Nanobody design against a gammaproteobacterial cytochrome c

The surface this nanobody covers on cytochrome c from Gammaproteobacteria is a largely hydrophobic patch of helical side chains, bordered by loops that carry polar and charged groups. All structures and effects on binding described here are computed estimates that have not been tested by experiment.

Target sequence: MPAGRPFSMESLMRGARLYQEQCAQCHGPDAQGHPDWQNPQVTAAPPLNGTGNEWKRTKAELLNAILNGVTRDGVPVMPAWKGRLTQQEAEDVIAWFQALWPVDVYEKWHKANADAPTAPRS

Starting nanobody sequence: QVQLVESGGGLVQAGGSLKVSCAASGRPILLYTMAWFRQAPGKEREFVSGIGLFGKTKYADSVKGRFTISRDNTKNTVSLQMDSLKPEDTAVYYCAALEKPMTISPDEEEYDYWGQGTQVTVSS

The predicted pose of the binder on its target:
């Protein structure tokens, strides 16, 4: 097994449950995204399974999106989970959907995330 | 990535029971929907049963009430308990994995990883 995926069984199981409870309604039960996610006329949740563009975000950016939400042109497009999920729980959700990424996608992300100048610790 | 190895096949008389197991290695099965397919001589491979991450199951009509699929994420195994076996259950049984842990598909073409199969023979 390639090293570099620090996912414990416990973290993956917690993340999987939290993902279904909090994320799947918009991002799909298999993290495949809403069918219209590439339509610029529609606000729709992108894939988180490594097939969209979210693998290009650092861990800090992913965590911020979950905890603080996403706003585009003053319009909330993803709600904030601060106060509903702890940072550890948000990290467990991230671990869950990252485990679905193809190995080469995860490895590219891991290298870029470790080299990111704004990521103090990962 | 995940490797699948079936075991537990054999010869059993009609009306009997048999349990086949699938051992997974390389990746945790909690990342997959796991399924059993079977292929009798001269026939196309057909869906038998599937199980999602949190235990949702699906069965082919021909095996409902007789077969029970289960998964053990800690042991990284999937099992198929086959009761009330009939000669028409004779087939090679294959374990398969689909990287959509919440979606159970009966379509063999959606499954990315397959074992080599285990023979089940039900005699009259």
């Amino acid at each position: 097994m390639p090293a570099g995926r620090p996912f414990s069984m416990e973290s993956l199981m917690r993340g999987a449950r939290l993902y279904q409870e909090q994320c799947a309604q918009c991002h799909g039960p298999d993290a495949q995204g809403h069918p219209d996610w590439q339509n610029p006329q529609v606000t729709a949740a992108p894939p988180l399974n490594g097939t969209g563009n979210e693998w290009k975000r650092t861990k800090a950016e992913l965590l911020n999106a979950i905890l603080n939400g996403v706003t585009r042109d003053g319009v909330p497009v993803m709600p904030a989970w601060k106060g509903r999920l702890t940072q550890q729980e948000a990290e467990d959700v991230i671990a869950w959907f990252q485990a679905l990424w193809p190995v080469d996608v995860y490895e590219k992300w891991h290298k870029a995330n470790a080299d990111a100048p704004t990521a103090p610790r990962s | 990535q995940v490797q699948l190895v079936e075991s537990g096949g054999g010869l059993v008389q009609a009306g009997g029971s048999l349990k086949v197991s699938c051992a997974a290695s390389g990746r945790p099965i909690l990342l997959y929907t796991m399924a059993w397919f079977r292929q009798a001589p001269g026939k196309e491979r057909e869906f038998v049963s599937g199980i999602g991450l949190f235990g949702k199951t699906k069965y082919a009509d021909s095996v409902k009430g007789r077969f029970t699929i289960s998964r053990d994420n800690t042991k990284n195994t999937v099992s198929l308990q086959m009761d009330s076996l009939k000669p028409e259950d004779t087939a090679v049984y294959y374990c398969a994995a689909l990287e959509k842990p919440m979606t159970i598909s009966p379509d063999e073409e959606e499954y990315d990883y397959w074992g080599q199969g285990t023979q089940v023979t039900v005699s009259s």

Residues are numbered sequentially along each chain, without an antibody numbering scheme. In the starting model, the binder's CDR1 and CDR2 lie against target M9, L12, M13, A16, R17, W96 and A99, while CDR3 runs from target W96 and L100 across to Q20, P29 and D30. Every change is in the binder, and each mutant is compared with the parent, the best design up to that point.

L31F, in CDR1, is strongly disfavored by the calculation. The parent's leucine rests against target A99, whereas the mutant has no reliable placement on the target. A rigid aromatic ring may be harder to accommodate beside this helix.

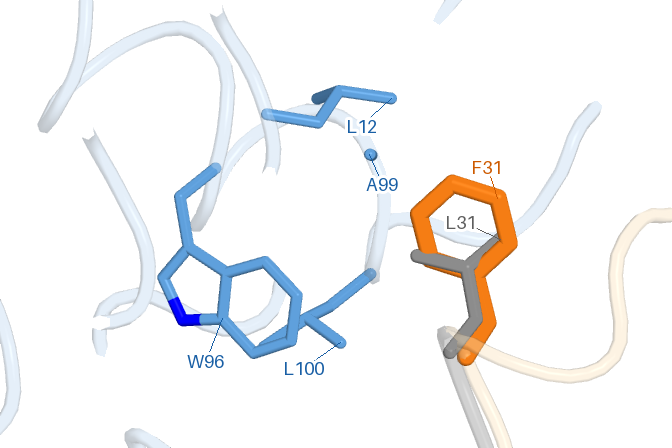
L31F is shown near target L12, W96, A99 and L100, with the old side chain gray, the new one orange and target residues blue. These views use one predicted model apiece and draw its polar contacts as dashes; a bond that most other predictions lack is treated as absent in the text.

The calculation also strongly disfavors P101H, in CDR3. The proline lies against target W96 and L100, and with histidine the binding mode becomes uncertain. Proline offers a compact nonpolar surface and restrains the backbone, and a larger, polar side chain plausibly gives up both advantages.

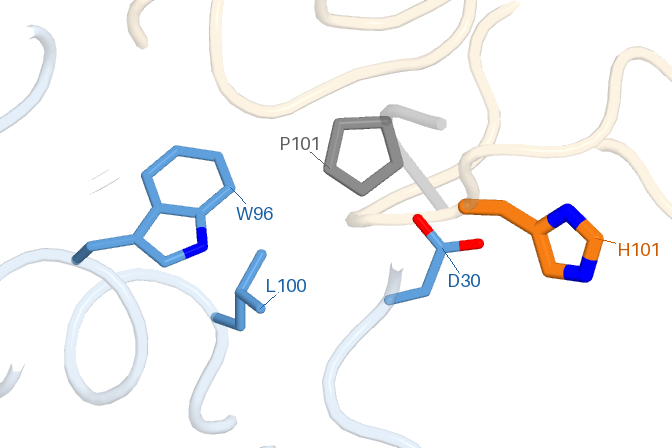
P101H is overlaid on the parent's pose beside target D30, W96 and L100.

L31I+P101V is heavily disfavored. The parent touches target A99 through L31 and target W96 and L100 through P101, but the mutant cannot be positioned with confidence. Both replacements are hydrophobic, which suggests that shape matters too, although the loss cannot be assigned to either one.

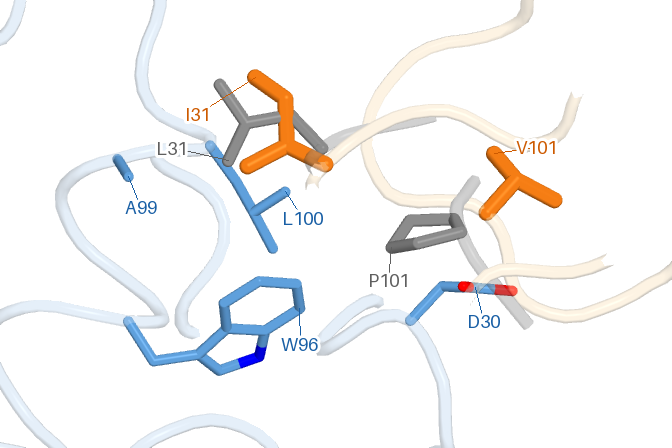
L31I+P101V is superimposed on the parent's pose, with target D30, W96, A99 and L100.

G26E+L30I, both in CDR1, is disfavored. In the parent, G26 only grazes target M1, while L30 sits among target M9, L12, M13 and W96. The mutant yields no dependable pose, so the effect of replacing a flexible glycine with an acid cannot be separated from that of reshaping the leucine.

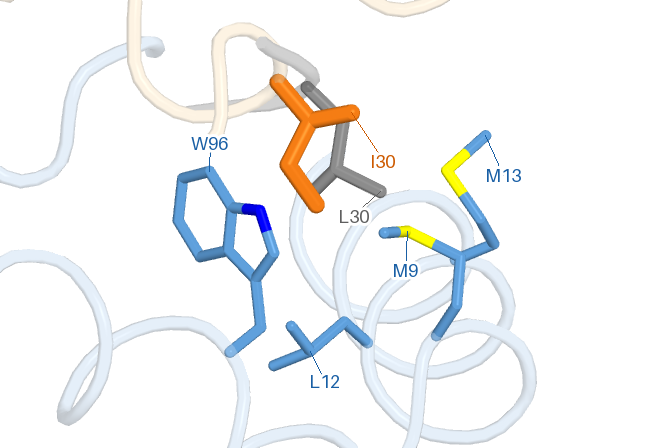
L30I is shown with target M9, L12, M13 and W96.

E99R, in CDR3, is favored by the calculation and enters the parent. The glutamate merely brushes target L100, and the arginine makes similarly light contact with target L100 and P102. These contacts do not explain the gain, which may come from the reversed charge or the longer reach.

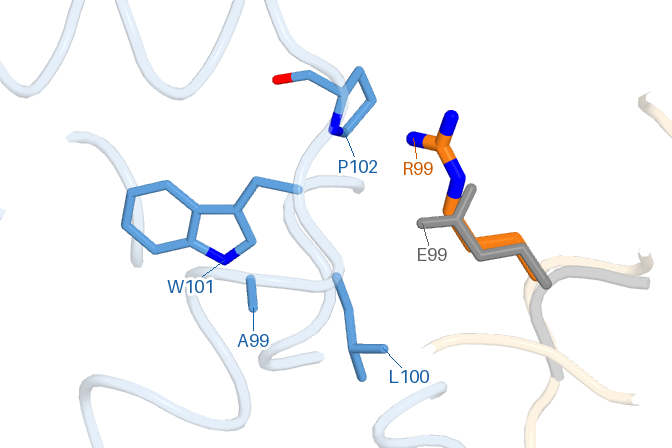
E99R is shown beside target A99, L100, W101 and P102.

On this R99 parent, L31F is disfavored. The phenylalanine now has a defined position, touching target L12 and W96 in addition to A99, and binder M102 gains packing against target D30. Broader contact thus fails to improve the prediction, perhaps because the ring fits awkwardly.

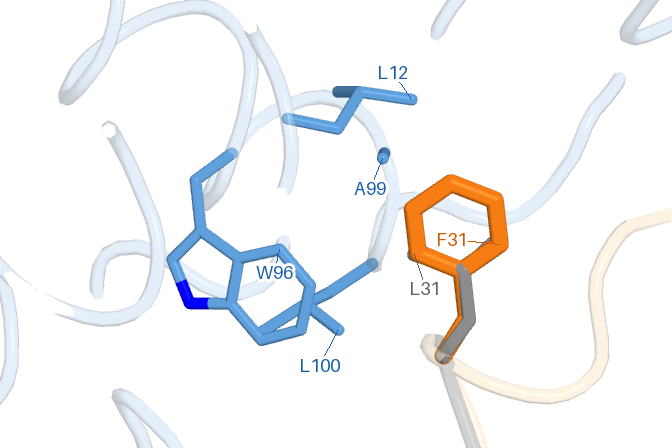
L31F in the R99 background is shown with target L12, W96, A99 and L100.

The calculation disfavors L53I+R99F. In CDR2, L53 spans target M13 and W96, but isoleucine keeps only W96. In CDR3, phenylalanine settles against target L100, which the arginine hardly touched. The lost methionine contact and the lost positive charge are both possible causes.

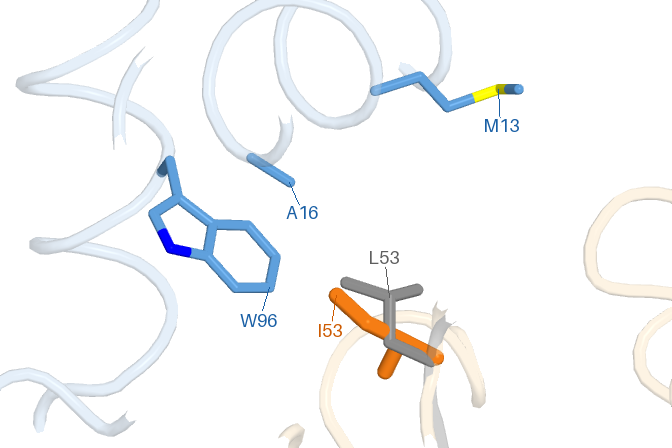
L53I is shown against target M13, A16 and W96.

R99N is disfavored as well. Asparagine forms a hydrogen bond to the backbone of target L100 in place of arginine's glancing contacts with target L100 and P102. That bond does not account for the outcome, but the preference for arginine over both asparagine and glutamate suggests that length or positive charge is useful here.

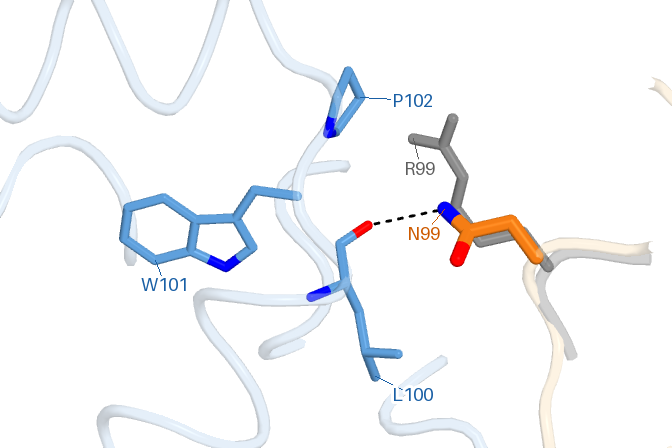
R99N is shown next to target L100, W101 and P102.

P101L is strongly disfavored by the calculation. Leucine could in principle cover target W96 and L100 as proline does, yet no convincing complex emerges. Taken with the histidine and valine mutants, this points to a need for proline's ring shape or backbone restraint.

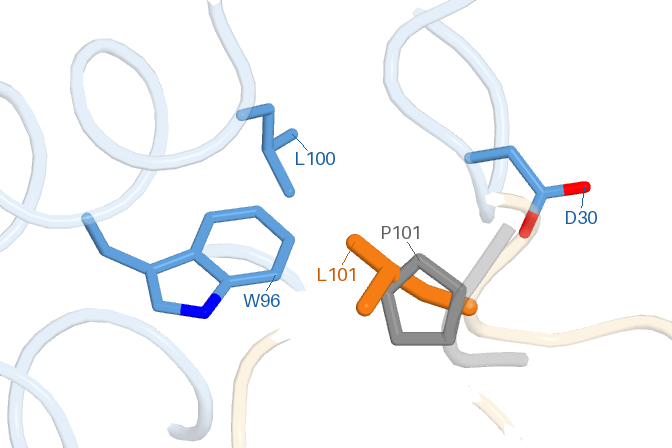
P101L is shown with target D30, W96 and L100.

R27Y+K100Y is heavily disfavored. In the parent, R27 of CDR1 hydrogen-bonds to the backbone of target A99, and K100 of CDR3 lies against target D30. With two tyrosines the pose is unresolved. Removing a lysine from beside an aspartate could be costly, but neither change is tested alone.

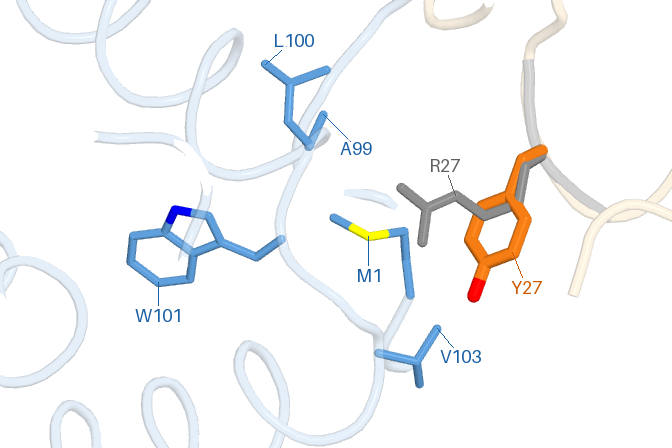
R27Y is laid onto the parent's pose near target M1, A99, L100, W101 and V103.

The calculation favors P28L+L30I, and both CDR1 changes are carried forward. P28 has no consistent contact, whereas leucine reaches M1 and P2 at the target's N terminus. At binder position 30, isoleucine retains target L12 and M13 but lets go of M9. The new N-terminal packing or a freer loop backbone may help, though credit belongs to the pair. L30I also appeared in a disfavored mutant, so its worth may depend on context.

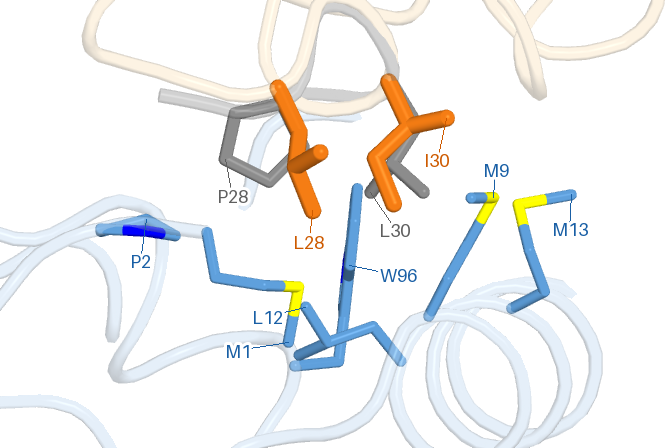
P28L+L30I is shown with target M1, P2, M9, L12, M13 and W96.

With this altered CDR1, L31F is again disfavored. The leucine already contacts target W96 and A99, and phenylalanine adds target L12. The same direction in three backgrounds suggests that leucine's size and flexibility suit this site better than a ring does.

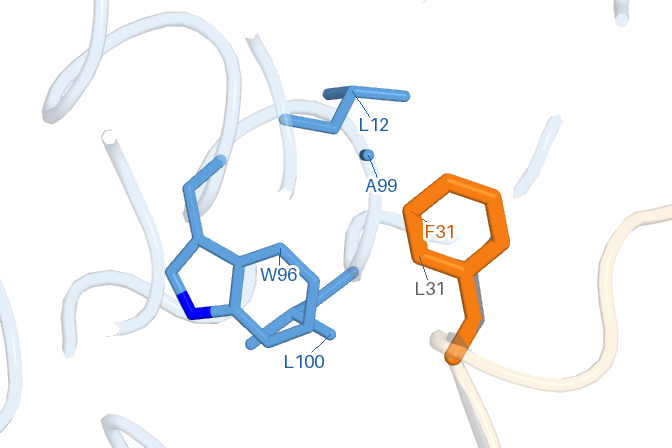
L31F in the L28 and I30 background is shown with target L12, W96, A99 and L100.

R27S+G52R is favored, and the parent takes on both changes. R27 packs against target P2 and hydrogen-bonds to the backbone of target A99, but also lies near the like charge of target R5. Serine makes no lasting contact, nor does either residue at CDR2 position 52. Binder R99 now takes up the hydrogen bond to target A99, along with the proximity to R5. The backbone bond therefore survives with a different donor, but the contacts leave the gain unexplained and neither change can be credited alone.

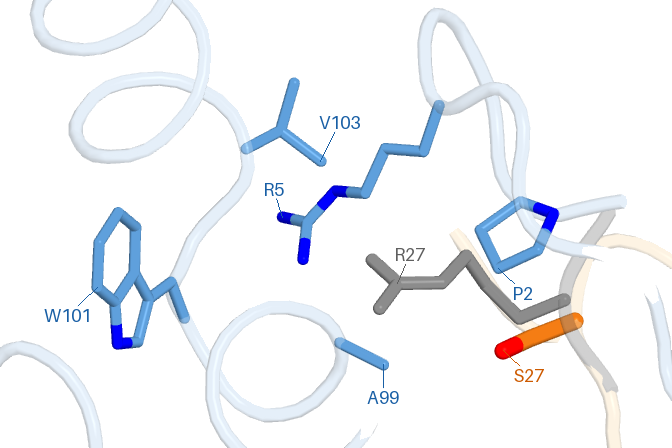
R27S is shown near target P2, R5, A99, W101 and V103.

I30S+M102L is strongly disfavored by the calculation. In the parent, I30 covers target L12 and M13, while M102 of CDR3 lies along target Q20 and P29 and hydrogen-bonds through its backbone to target D30. The mutant has no trustworthy pose. Serine removes nonpolar surface and leucine puts a branch where methionine has a slender chain, so either could be responsible.

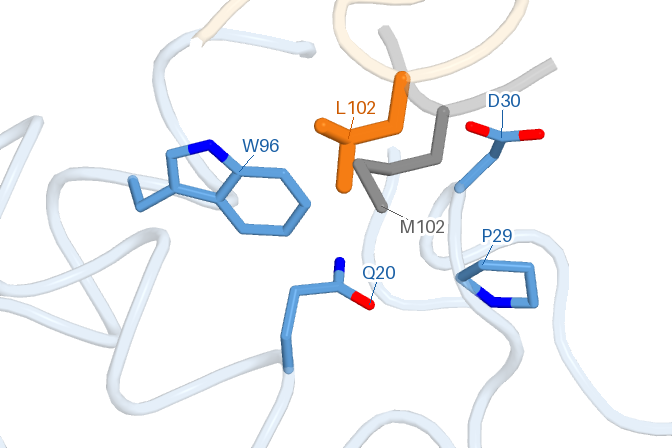
M102L is shown with target Q20, P29, D30 and W96.

The calculation disfavors L53V. Valine holds on to target M13 but loses W96, and packing gained between binder L28 and target M1 does not make up for it. Isoleucine at this position kept the opposite contact, so leucine seems to have the reach and shape to bridge both.

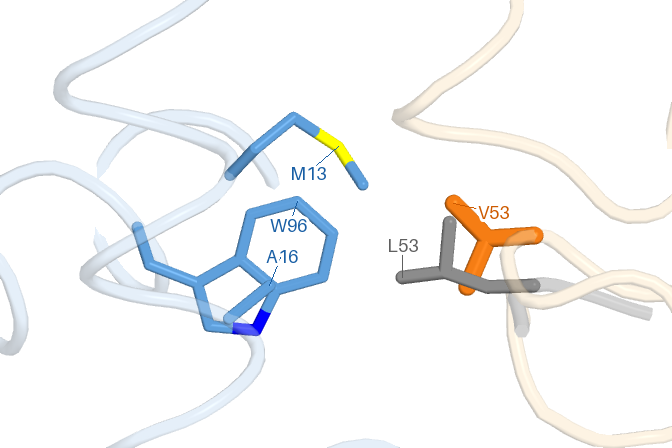
L53V is shown against target M13, A16 and W96.

The best design overall is R27S+P28L+L30I+G52R+E99R. The calculation strongly favors it over the starting nanobody and predicts its interface with confidence.

Final nanobody sequence: QVQLVESGGGLVQAGGSLKVSCAASGSLIILYTMAWFRQAPGKEREFVSGIRLFGKTKYADSVKGRFTISRDNTKNTVSLQMDSLKPEDTAVYYCAALRKPMTISPDEEEYDYWGQGTQVTVSS

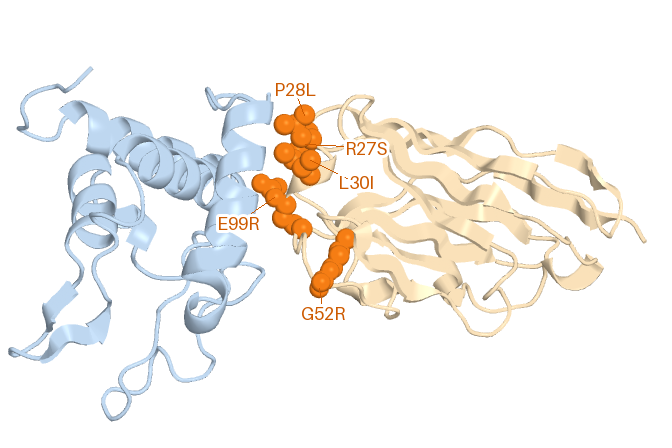
The whole final complex is shown with the target pale blue, the binder pale orange and side chains that differ from the start as orange spheres.

For this target, the predictions favor closely fitted nonpolar side chains over the helical patch. Binder I30 covers target L12 and M13, L31 meets target W96 and A99, L53 bridges target M13 and W96, and P101 rests on target W96 and L100. Binder F54 lies on target M13, A16 and R17, though it is never varied. Toward the target's loop, the favored design keeps M102 along target Q20 and P29, with K100, the M102 backbone and T103 gathered around target D30. Only T103 of these is never changed, but the other two are altered only in pairs, so their individual importance is uncertain.

At the rim, the predictions favor arginine at binder position 99, where it can hydrogen-bond to the backbone of target A99 despite nearby R5. Binder S27, L28 and R52 are supported only as parts of paired changes and make no steady contact in the final model. The changes to avoid, by these calculations, are an aromatic ring at binder position 31, a β-branched residue at 53, a short amide at 99 and the loss of proline at 101. An added contact or hydrogen bond is not in itself a sign of better predicted binding.